Interviewer: The target is a desulfoferrodoxin family protein from Mycoplasmoides, possibly a single domain of it: MKFFRKDWILYDEIAKDGGQRPDTLIELQIRTEDPHQMGHIPKIEKNDLGYTIKHENNDGILHPMNIKHHLVTVVLQIDEQWIYRYDFNYKKDTNPNVKFNVDHGTKVKVFSFCNLHGLYYSSLE

The starting nanobody, numbered sequentially like the target, is: QVQLVESGGGLVQPGGSLRLSCAASGSSDTFNDMGWYRQAPGEQRESVASMDILGSTSYADSVKGRFTISRDNAKNTVALQMNSLKPEDTAVYYCHAYLLTSEIDEDYWGQGTQVTVSS

Structure prediction before any mutation:
């Protein structure tokens, strides 16, 4: 799944029929390593209600949520079909963790977009 | 066009010190992240140290307490002070910068500078 941006808005690509991307969108690199150790790689916790997505480093320190440094968007993709999106509001969201109360699937992918450090990915299989 | 120019590599005895410097040119924007990677022959490139635009730093476990990263956001420069050098620190060290703007999501790399720690 590919992601794009215009300004600070994340766009996903859901068309599979070969439609053209608008020229004003910029394709984001998908990162799987976090050298900053700031909780950019989403931790996926399955529970009875669905999935909790955590953004914490290995010491349990939460990713920042302030005007200069915050998460912008988290996308949960299940079985390459279901796409769930949460758009953070750093003015209201002090906690970078997100609960998705949705049906379980077998292929679970999460994409997390930070305003300073880009787009990060993890999965359950 | 962004270019990263490294300096300060060389040959040093175990326990010695070196200071690596990197200057970026070709961008009016301050980089979101600057740092250092290294690669020994036959190994994968690994992160050594990084500092973001807000001054937050991160270090590989193998260099914590021995290496110190610093940066000047206004000049787009980054430096790595390497103390208490060990033979296992021998590698090519690469300057790295990351730029995320409304128009750009790009990583930039220097050409690399050799650091050799040998008695």
């Amino acid at each position: 799944m590919k992601f794009f941006r215009k300004d600070w808005i994340l766009y996903d690509e859901i068309a599979k029929d070969g439609g053209q991307r608008p020229d004003t969108l910029i394709e984001l690199q998908i990162r799987t390593e976090d050298p900053h150790q700031m909780g950019h790689i989403p931790k996926i916790e399955k529970n009875d209600l669905g999935y909790t997505i955590k953004h914490e480093n290995n010491d349990g320190i939460l990713h920042p949520m302030n005007i200069k440094h915050h998460l912008v968007t988290v996308v949960l993709q299940i079985d390459e079909q279901w796409i769930y999106r949460y758009d953070f509001n750093y003015k209201k969201d002090t906690n970078p963790n997100v609960k998705f109360n949705v049906d379980h699937g077998t292929k679970v992918k999460v994409f997390s977009f930070c305003n300073l450090h880009g787009l990060y990915y993890s999965s359950l299989e | 066009q962004v270019q990263l120019v490294e300096s300060g590599g060389g040959l040093v005895q175990p326990g010695g010190s070196l200071r690596l410097s990197c200057a970026a040119s070709g961008s009016s924007d301050t980089f979101n992240d600057m740092g250092w990677y290294r690669q020994a022959p036959g190994e994968q490139r690994e992160s050594v140290a990084s500092m973001d635009i807000l001054g937050s730093t991160s270090y590989a476990d193998s260099v914590k307490g021995r290496f110190t990263i610093s940066r000047d956001n206004a000049k787009n420069t980054v430096a790595l002070q390497m103390n208490s050098l060990k033979p296992e620190d021998t590698a090519v060290y690469y300057c790295h910068a990351y730029l995320l703007t409304s128009e750009i999501d790009e990583d930039y790399w220097g050409q690399g500078t050799q650091v050799t720690v040998s008695s």

Designer: Every structure and effect on binding here is a computed estimate, presumably reasonable, and none is a measurement.

Interviewer: The first trial is Y98G, in the binder's CDR3. What does the tyrosine touch?

Designer: The starting design has no reliable placement on the target, so I can't assign contacts. The edit is predicted to be damaging, and the placement stays uncertain. Glycine removes the ring and frees the backbone, and either change might matter.

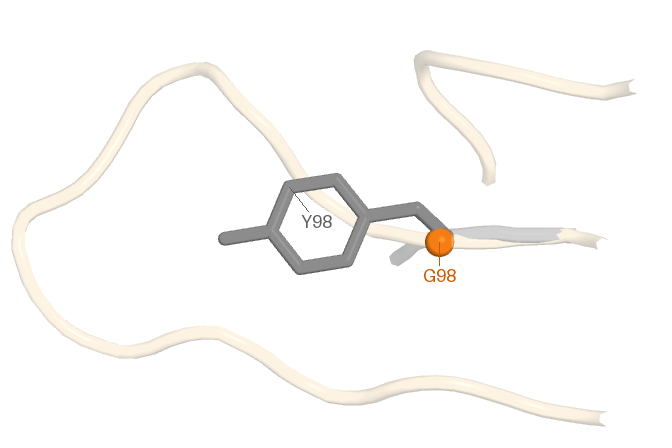
Y98G, with the old binder overlaid on the new pose and no target residue near enough to draw; close-ups show old side chains in gray, new ones in orange and target residues in blue. In every panel, a dashed line is a polar contact in that particular model; only those that persist from model to model count as bonds in the text.

Interviewer: What about D107G, further along CDR3?

Designer: The aspartate's partners are equally unknown. This edit is also predicted to be damaging, with no dependable pose. Losing a charge or loosening the loop could be responsible.

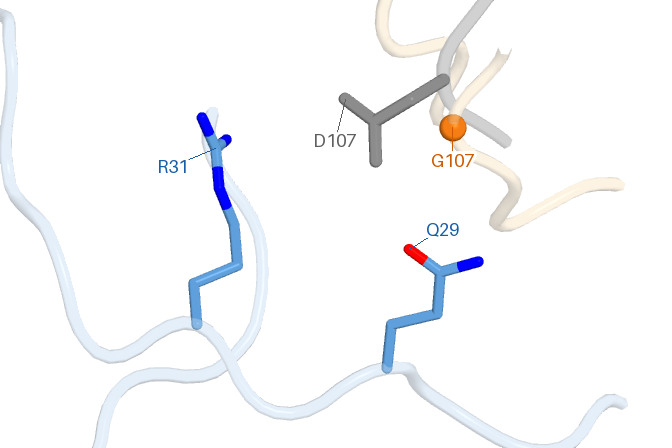
D107G, shown with target Q29 and R31.

Interviewer: Next, Y98S and I104L come together in CDR3.

Designer: Neither original residue has known contacts. The pair is predicted to be damaging, and the binder remains unplaced. That echoes the earlier loss of the tyrosine, but I can't separate the two edits.

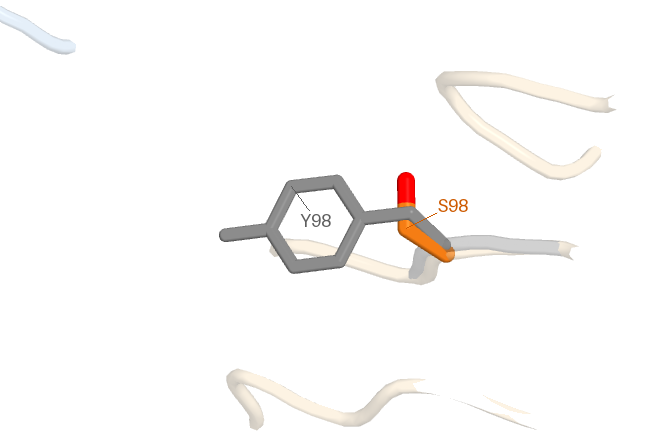
Y98S, with the old binder overlaid on the new pose and no target residue within drawing range.

Interviewer: How does E106L fare in the same loop?

Designer: The glutamate has no established partner. Leucine is predicted to be tolerated, leaving things about level and the pose unresolved. Trading this charge for a hydrophobic group brings no evident gain, so the starting design remains the incumbent.

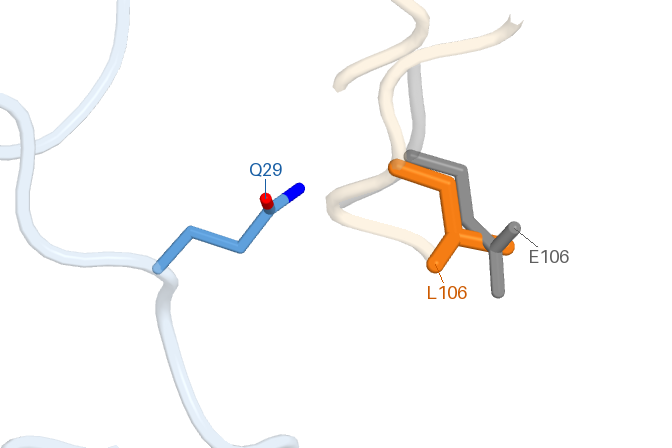
E106L, shown with target Q29.

Interviewer: And L54Q with S58L, in CDR2?

Designer: I can't say what either touches beforehand. Together they are predicted to be damaging. One site becomes polar and the other hydrophobic, but with the pose still uncertain, neither can be singled out.

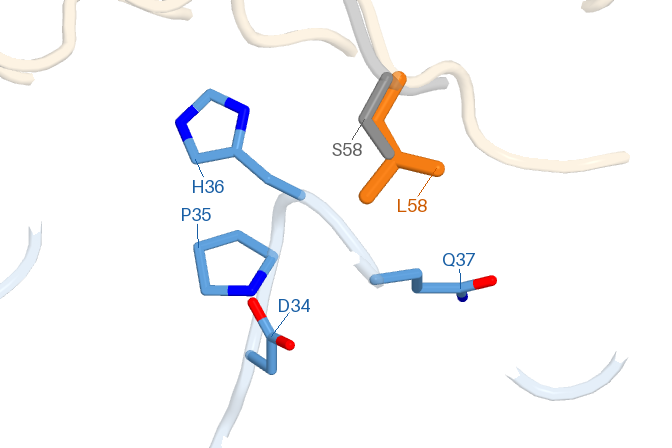
S58L, shown with target D34, P35, H36 and Q37.

Interviewer: What happens with N32D in CDR1?

Designer: The asparagine's surroundings are undetermined, and the swap is predicted to be damaging. No trustworthy pose emerges. Aspartate has a similar shape, so the added charge or the lost hydrogen-bond donor may be the cause.

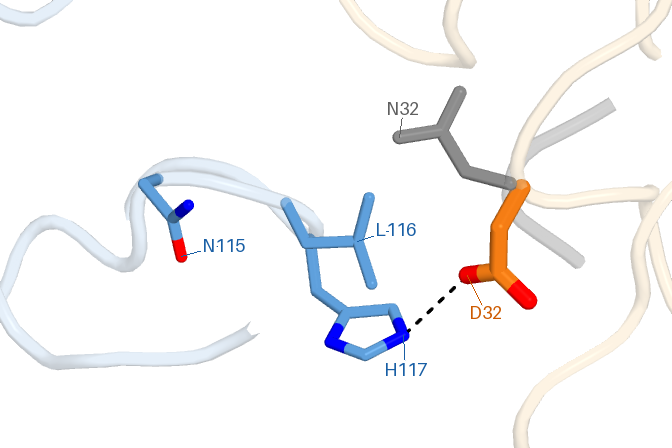
N32D, shown with target N115, L116 and H117.

Interviewer: Back in CDR2, what does D52P do?

Designer: It replaces an aspartate whose contacts are unknown, and is predicted to be damaging. Proline removes the carboxylate and constrains the backbone, though the variant's placement is too doubtful to show which matters.

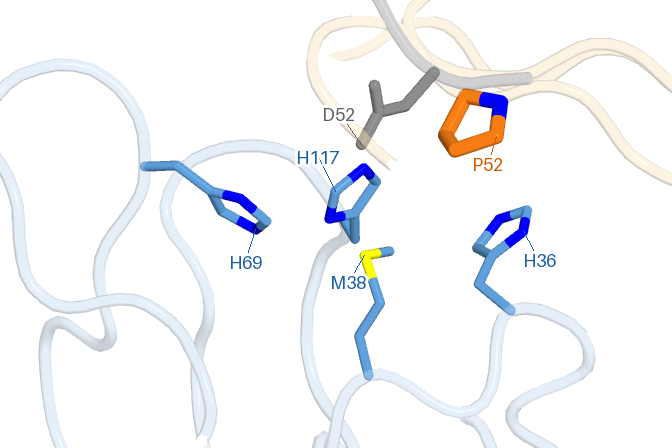
D52P, shown with target H36, M38, H69 and H117.

Interviewer: And D52N, at the same position?

Designer: Starting from that same unplaced aspartate, asparagine too is predicted to be damaging, again without a settled pose. It keeps the size and loses the charge. Both replacements lack the carboxylate, which suggests that this group is useful.

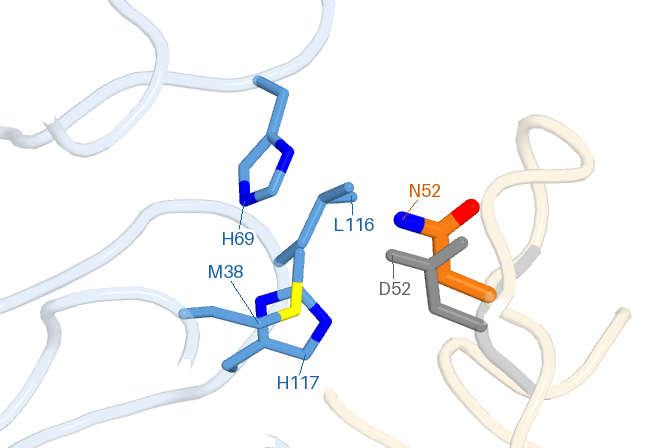
D52N, shown with target M38, H69, L116 and H117.

Interviewer: The next trial combines S58N in CDR2 with I104R in CDR3.

Designer: Neither old residue has assignable contacts. The combination is predicted to be advantageous and becomes the incumbent, now with a credible pose. Binder N58 hydrogen-bonds to the backbone of target P35 and rests against H36 and Q37, while binder R104 only grazes target I26. Asparagine's amide may reach a backbone that serine cannot, but neither edit appears alone, so the credit stays with the pair.

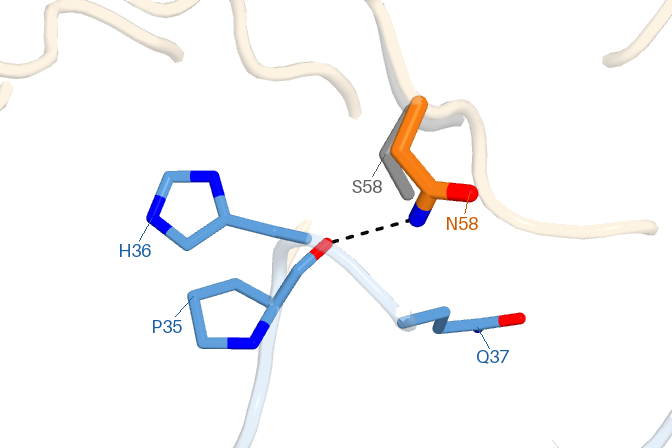
S58N, shown with target P35, H36 and Q37.

Interviewer: What does D105E change in CDR3?

Designer: Binder D105 lies against target L28 and Q29, forms a salt bridge with R31, and hydrogen-bonds both to Q29's backbone and, through its own backbone, to Q29. Lengthening it is predicted to be advantageous, so E105 is carried forward.

Glutamate keeps the L28 contact, the bond to Q29's backbone and the salt bridge, but gives up the other Q29 interactions. Elsewhere, binder S102 now meets target D7, and binder D107 loses a hydrogen bond to Q29. The longer side chain may let the loop sit more comfortably, though the contacts alone don't explain the gain.

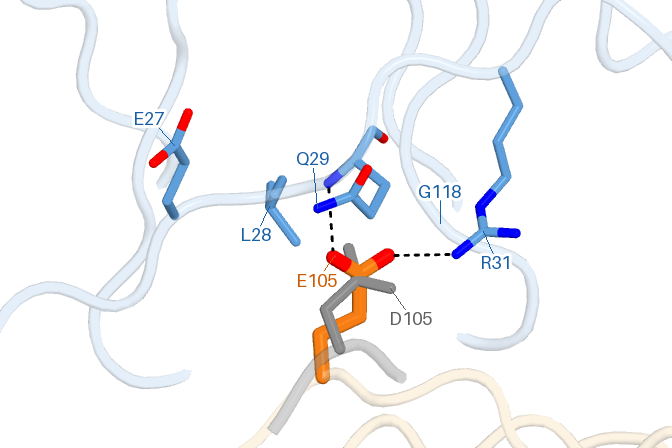
D105E, shown with target E27, L28, Q29, R31 and G118.

Interviewer: How about S102E, also in CDR3?

Designer: The serine sits against target D7. Glutamate is predicted to be severely damaging, and the binder loses its defined placement. A larger, negative side chain beside an aspartate plausibly brings both crowding and repulsion.

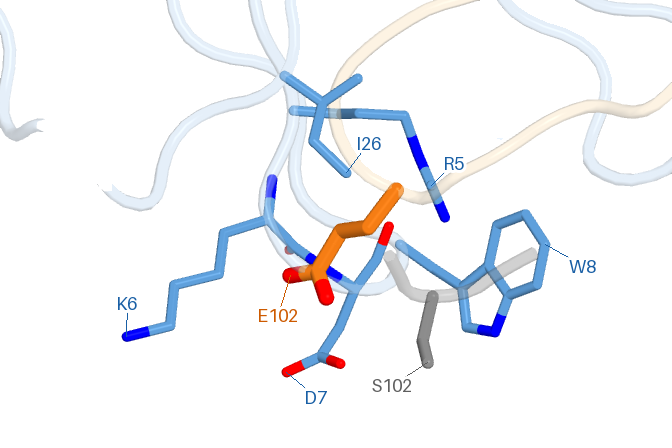
S102E overlaid on the incumbent's pose, with target R5, K6, D7, W8 and I26.

Interviewer: What follows from E105R?

Designer: Binder E105 contacts target L28, bonds to Q29's backbone and pairs with R31. Reversing its charge is predicted to be highly damaging, with no reliable pose left. Arginine would face another arginine. Both aspartate and glutamate form the salt bridge, so negative charge looks like the requirement here.

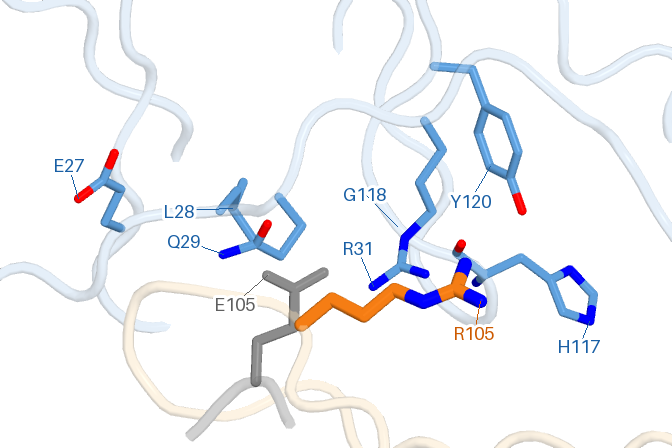
E105R overlaid on the incumbent's pose, with nearby target residues including L28, Q29 and R31.

Interviewer: And E103M, in the same loop?

Designer: The glutamate just brushes target R5 and I26. Methionine is predicted to be tolerated, with no real change, and the incumbent stands. It brushes the same residues, suggesting a peripheral position where the charge contributes little.

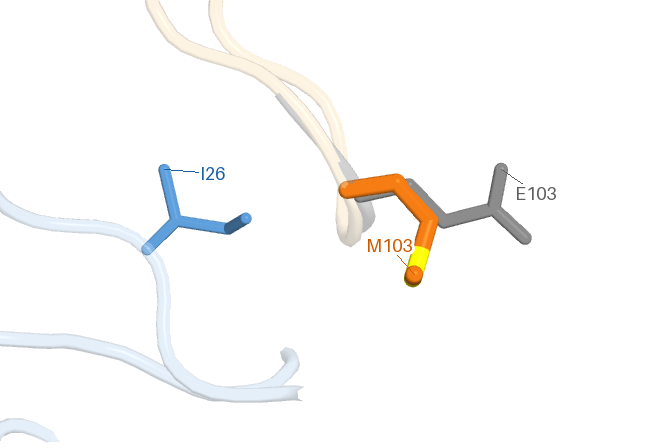
E103M, shown with target I26.

Interviewer: What does I53M do in CDR2?

Designer: Binder I53 nestles against target L116. The edit is predicted to be tolerated but brings no gain, so isoleucine stays. Methionine makes only glancing contact with L116, which hints that close packing at this position isn't decisive.

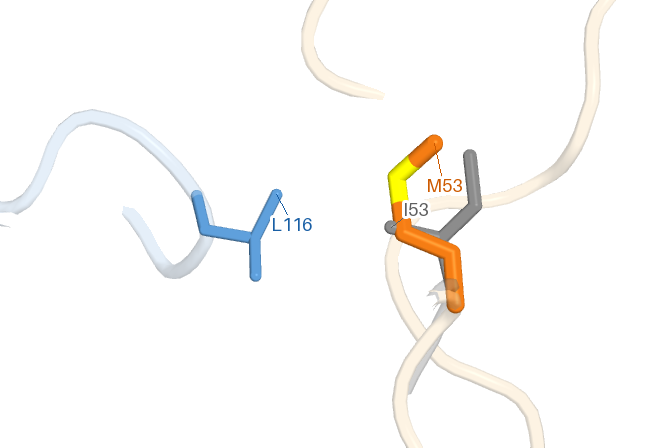
I53M, shown with target L116.

Interviewer: We return to CDR3 with Y98V. What does the tyrosine touch now?

Designer: In the incumbent it lies against target R31 and H117. Valine is predicted to be very damaging, and the pose becomes uncertain. An aromatic ring offers a broad face to arginine and histidine, which a short, branched side chain probably can't supply.

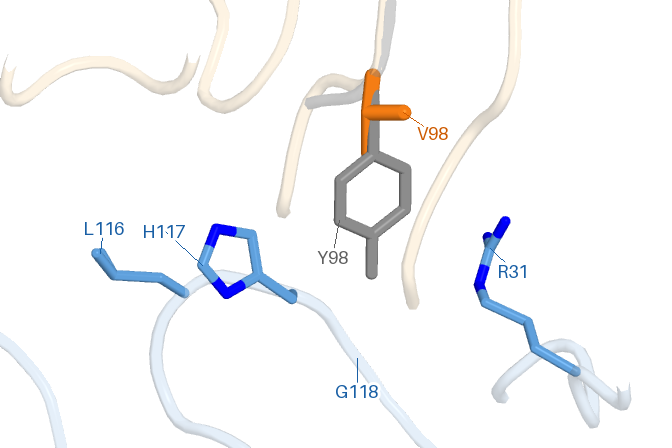
Y98V overlaid on the incumbent's pose, with target R31, L116, H117 and G118.

Interviewer: And Y98T?

Designer: It replaces the same ring against target R31 and H117, and is likewise predicted to be severely damaging. No dependable placement survives. Threonine has a hydroxyl, but holds it near the backbone, presumably without tyrosine's reach or surface.

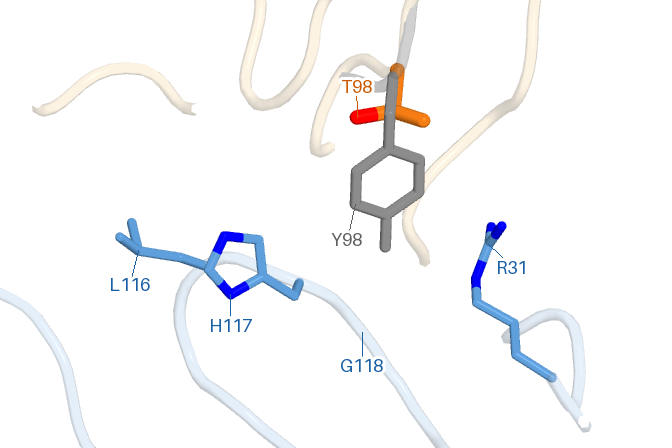
Y98T overlaid on the incumbent's pose, with target R31, L116, H117 and G118.

Interviewer: What about Y98W?

Designer: Here the tyrosine beside target R31 and H117 gives way to a larger aromatic. This is predicted to be strongly damaging, again leaving the pose unresolved. Aromatic character alone seems insufficient. Since smaller residues also fare worse, the site probably suits tyrosine's particular size and shape, and perhaps its hydroxyl.

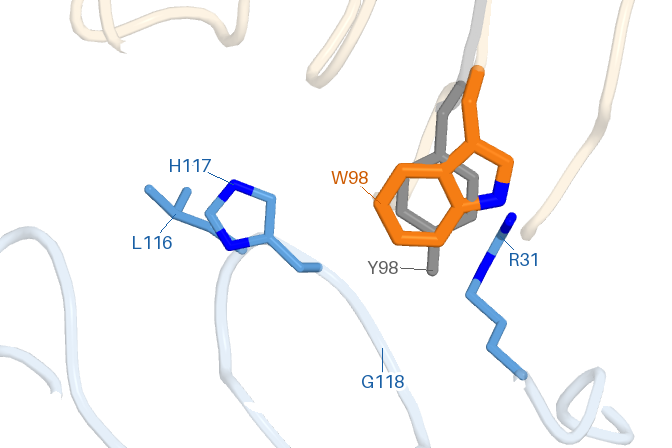
Y98W, shown with target R31, L116, H117 and G118.

Interviewer: How does S50I fare in CDR2?

Designer: The serine makes only faint contact with target P35 and H36. Isoleucine is predicted to be advantageous and joins the incumbent. It fits against both residues, probably filling space beside their rings that serine leaves open. Binder S102 loses its contact with target D7, so that contact appears dispensable.

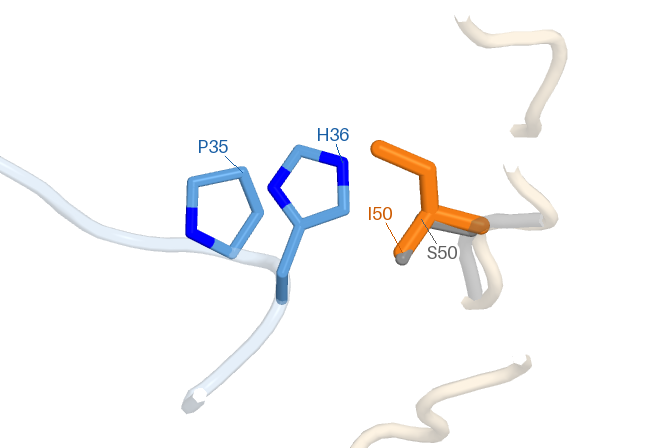
S50I, shown with target P35 and H36.

Interviewer: Which design is best overall?

Designer: The one carrying S50I, S58N, I104R and D105E. It is predicted to bind far better than the start, with a well-defined interface: QVQLVESGGGLVQPGGSLRLSCAASGSSDTFNDMGWYRQAPGEQRESVAIMDILGSTNYADSVKGRFTISRDNAKNTVALQMNSLKPEDTAVYYCHAYLLTSEREEDYWGQGTQVTVSS

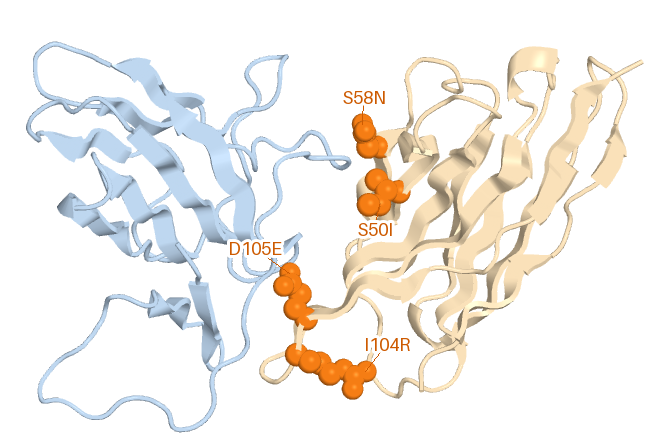
The whole final complex, with the target in pale blue, the binder in pale orange and side chains that differ from the start as orange spheres.

Interviewer: What does this target want from a binder?

Designer: Around target R31, the predictions favor acids and a well-fitted ring. Binder E105 and D107 form salt bridges with it, and E105 also contacts L28 and Q29 and bonds to Q29's backbone. Binder Y98 lies against both R31 and H117.

At the target's histidines, they favor carboxylates: binder D52 hydrogen-bonds to H117, and D33 to H36 and H117. Along the target loop from P35 to Q37, they favor hydrophobic bulk at binder position 50 and support an amide at 58, though that edit arrives paired with I104R.

Target L116 draws hydrophobic company from binder I53, L54 and L100, while N32 bonds to its backbone. Binder L54 also meets target K68 and H69, L100 meets W8, and T101's backbone bonds to R5. These roles rest mostly on the modelled structure, as D33, L100 and T101 are never edited.

The predictions argue against positive charge at binder position 105, glutamate at 102, aspartate at 32, removing the acid at 52 or 107, and every replacement tried for Y98. Positions 53 and 103 look more forgiving, each accepting methionine with little predicted change in binding.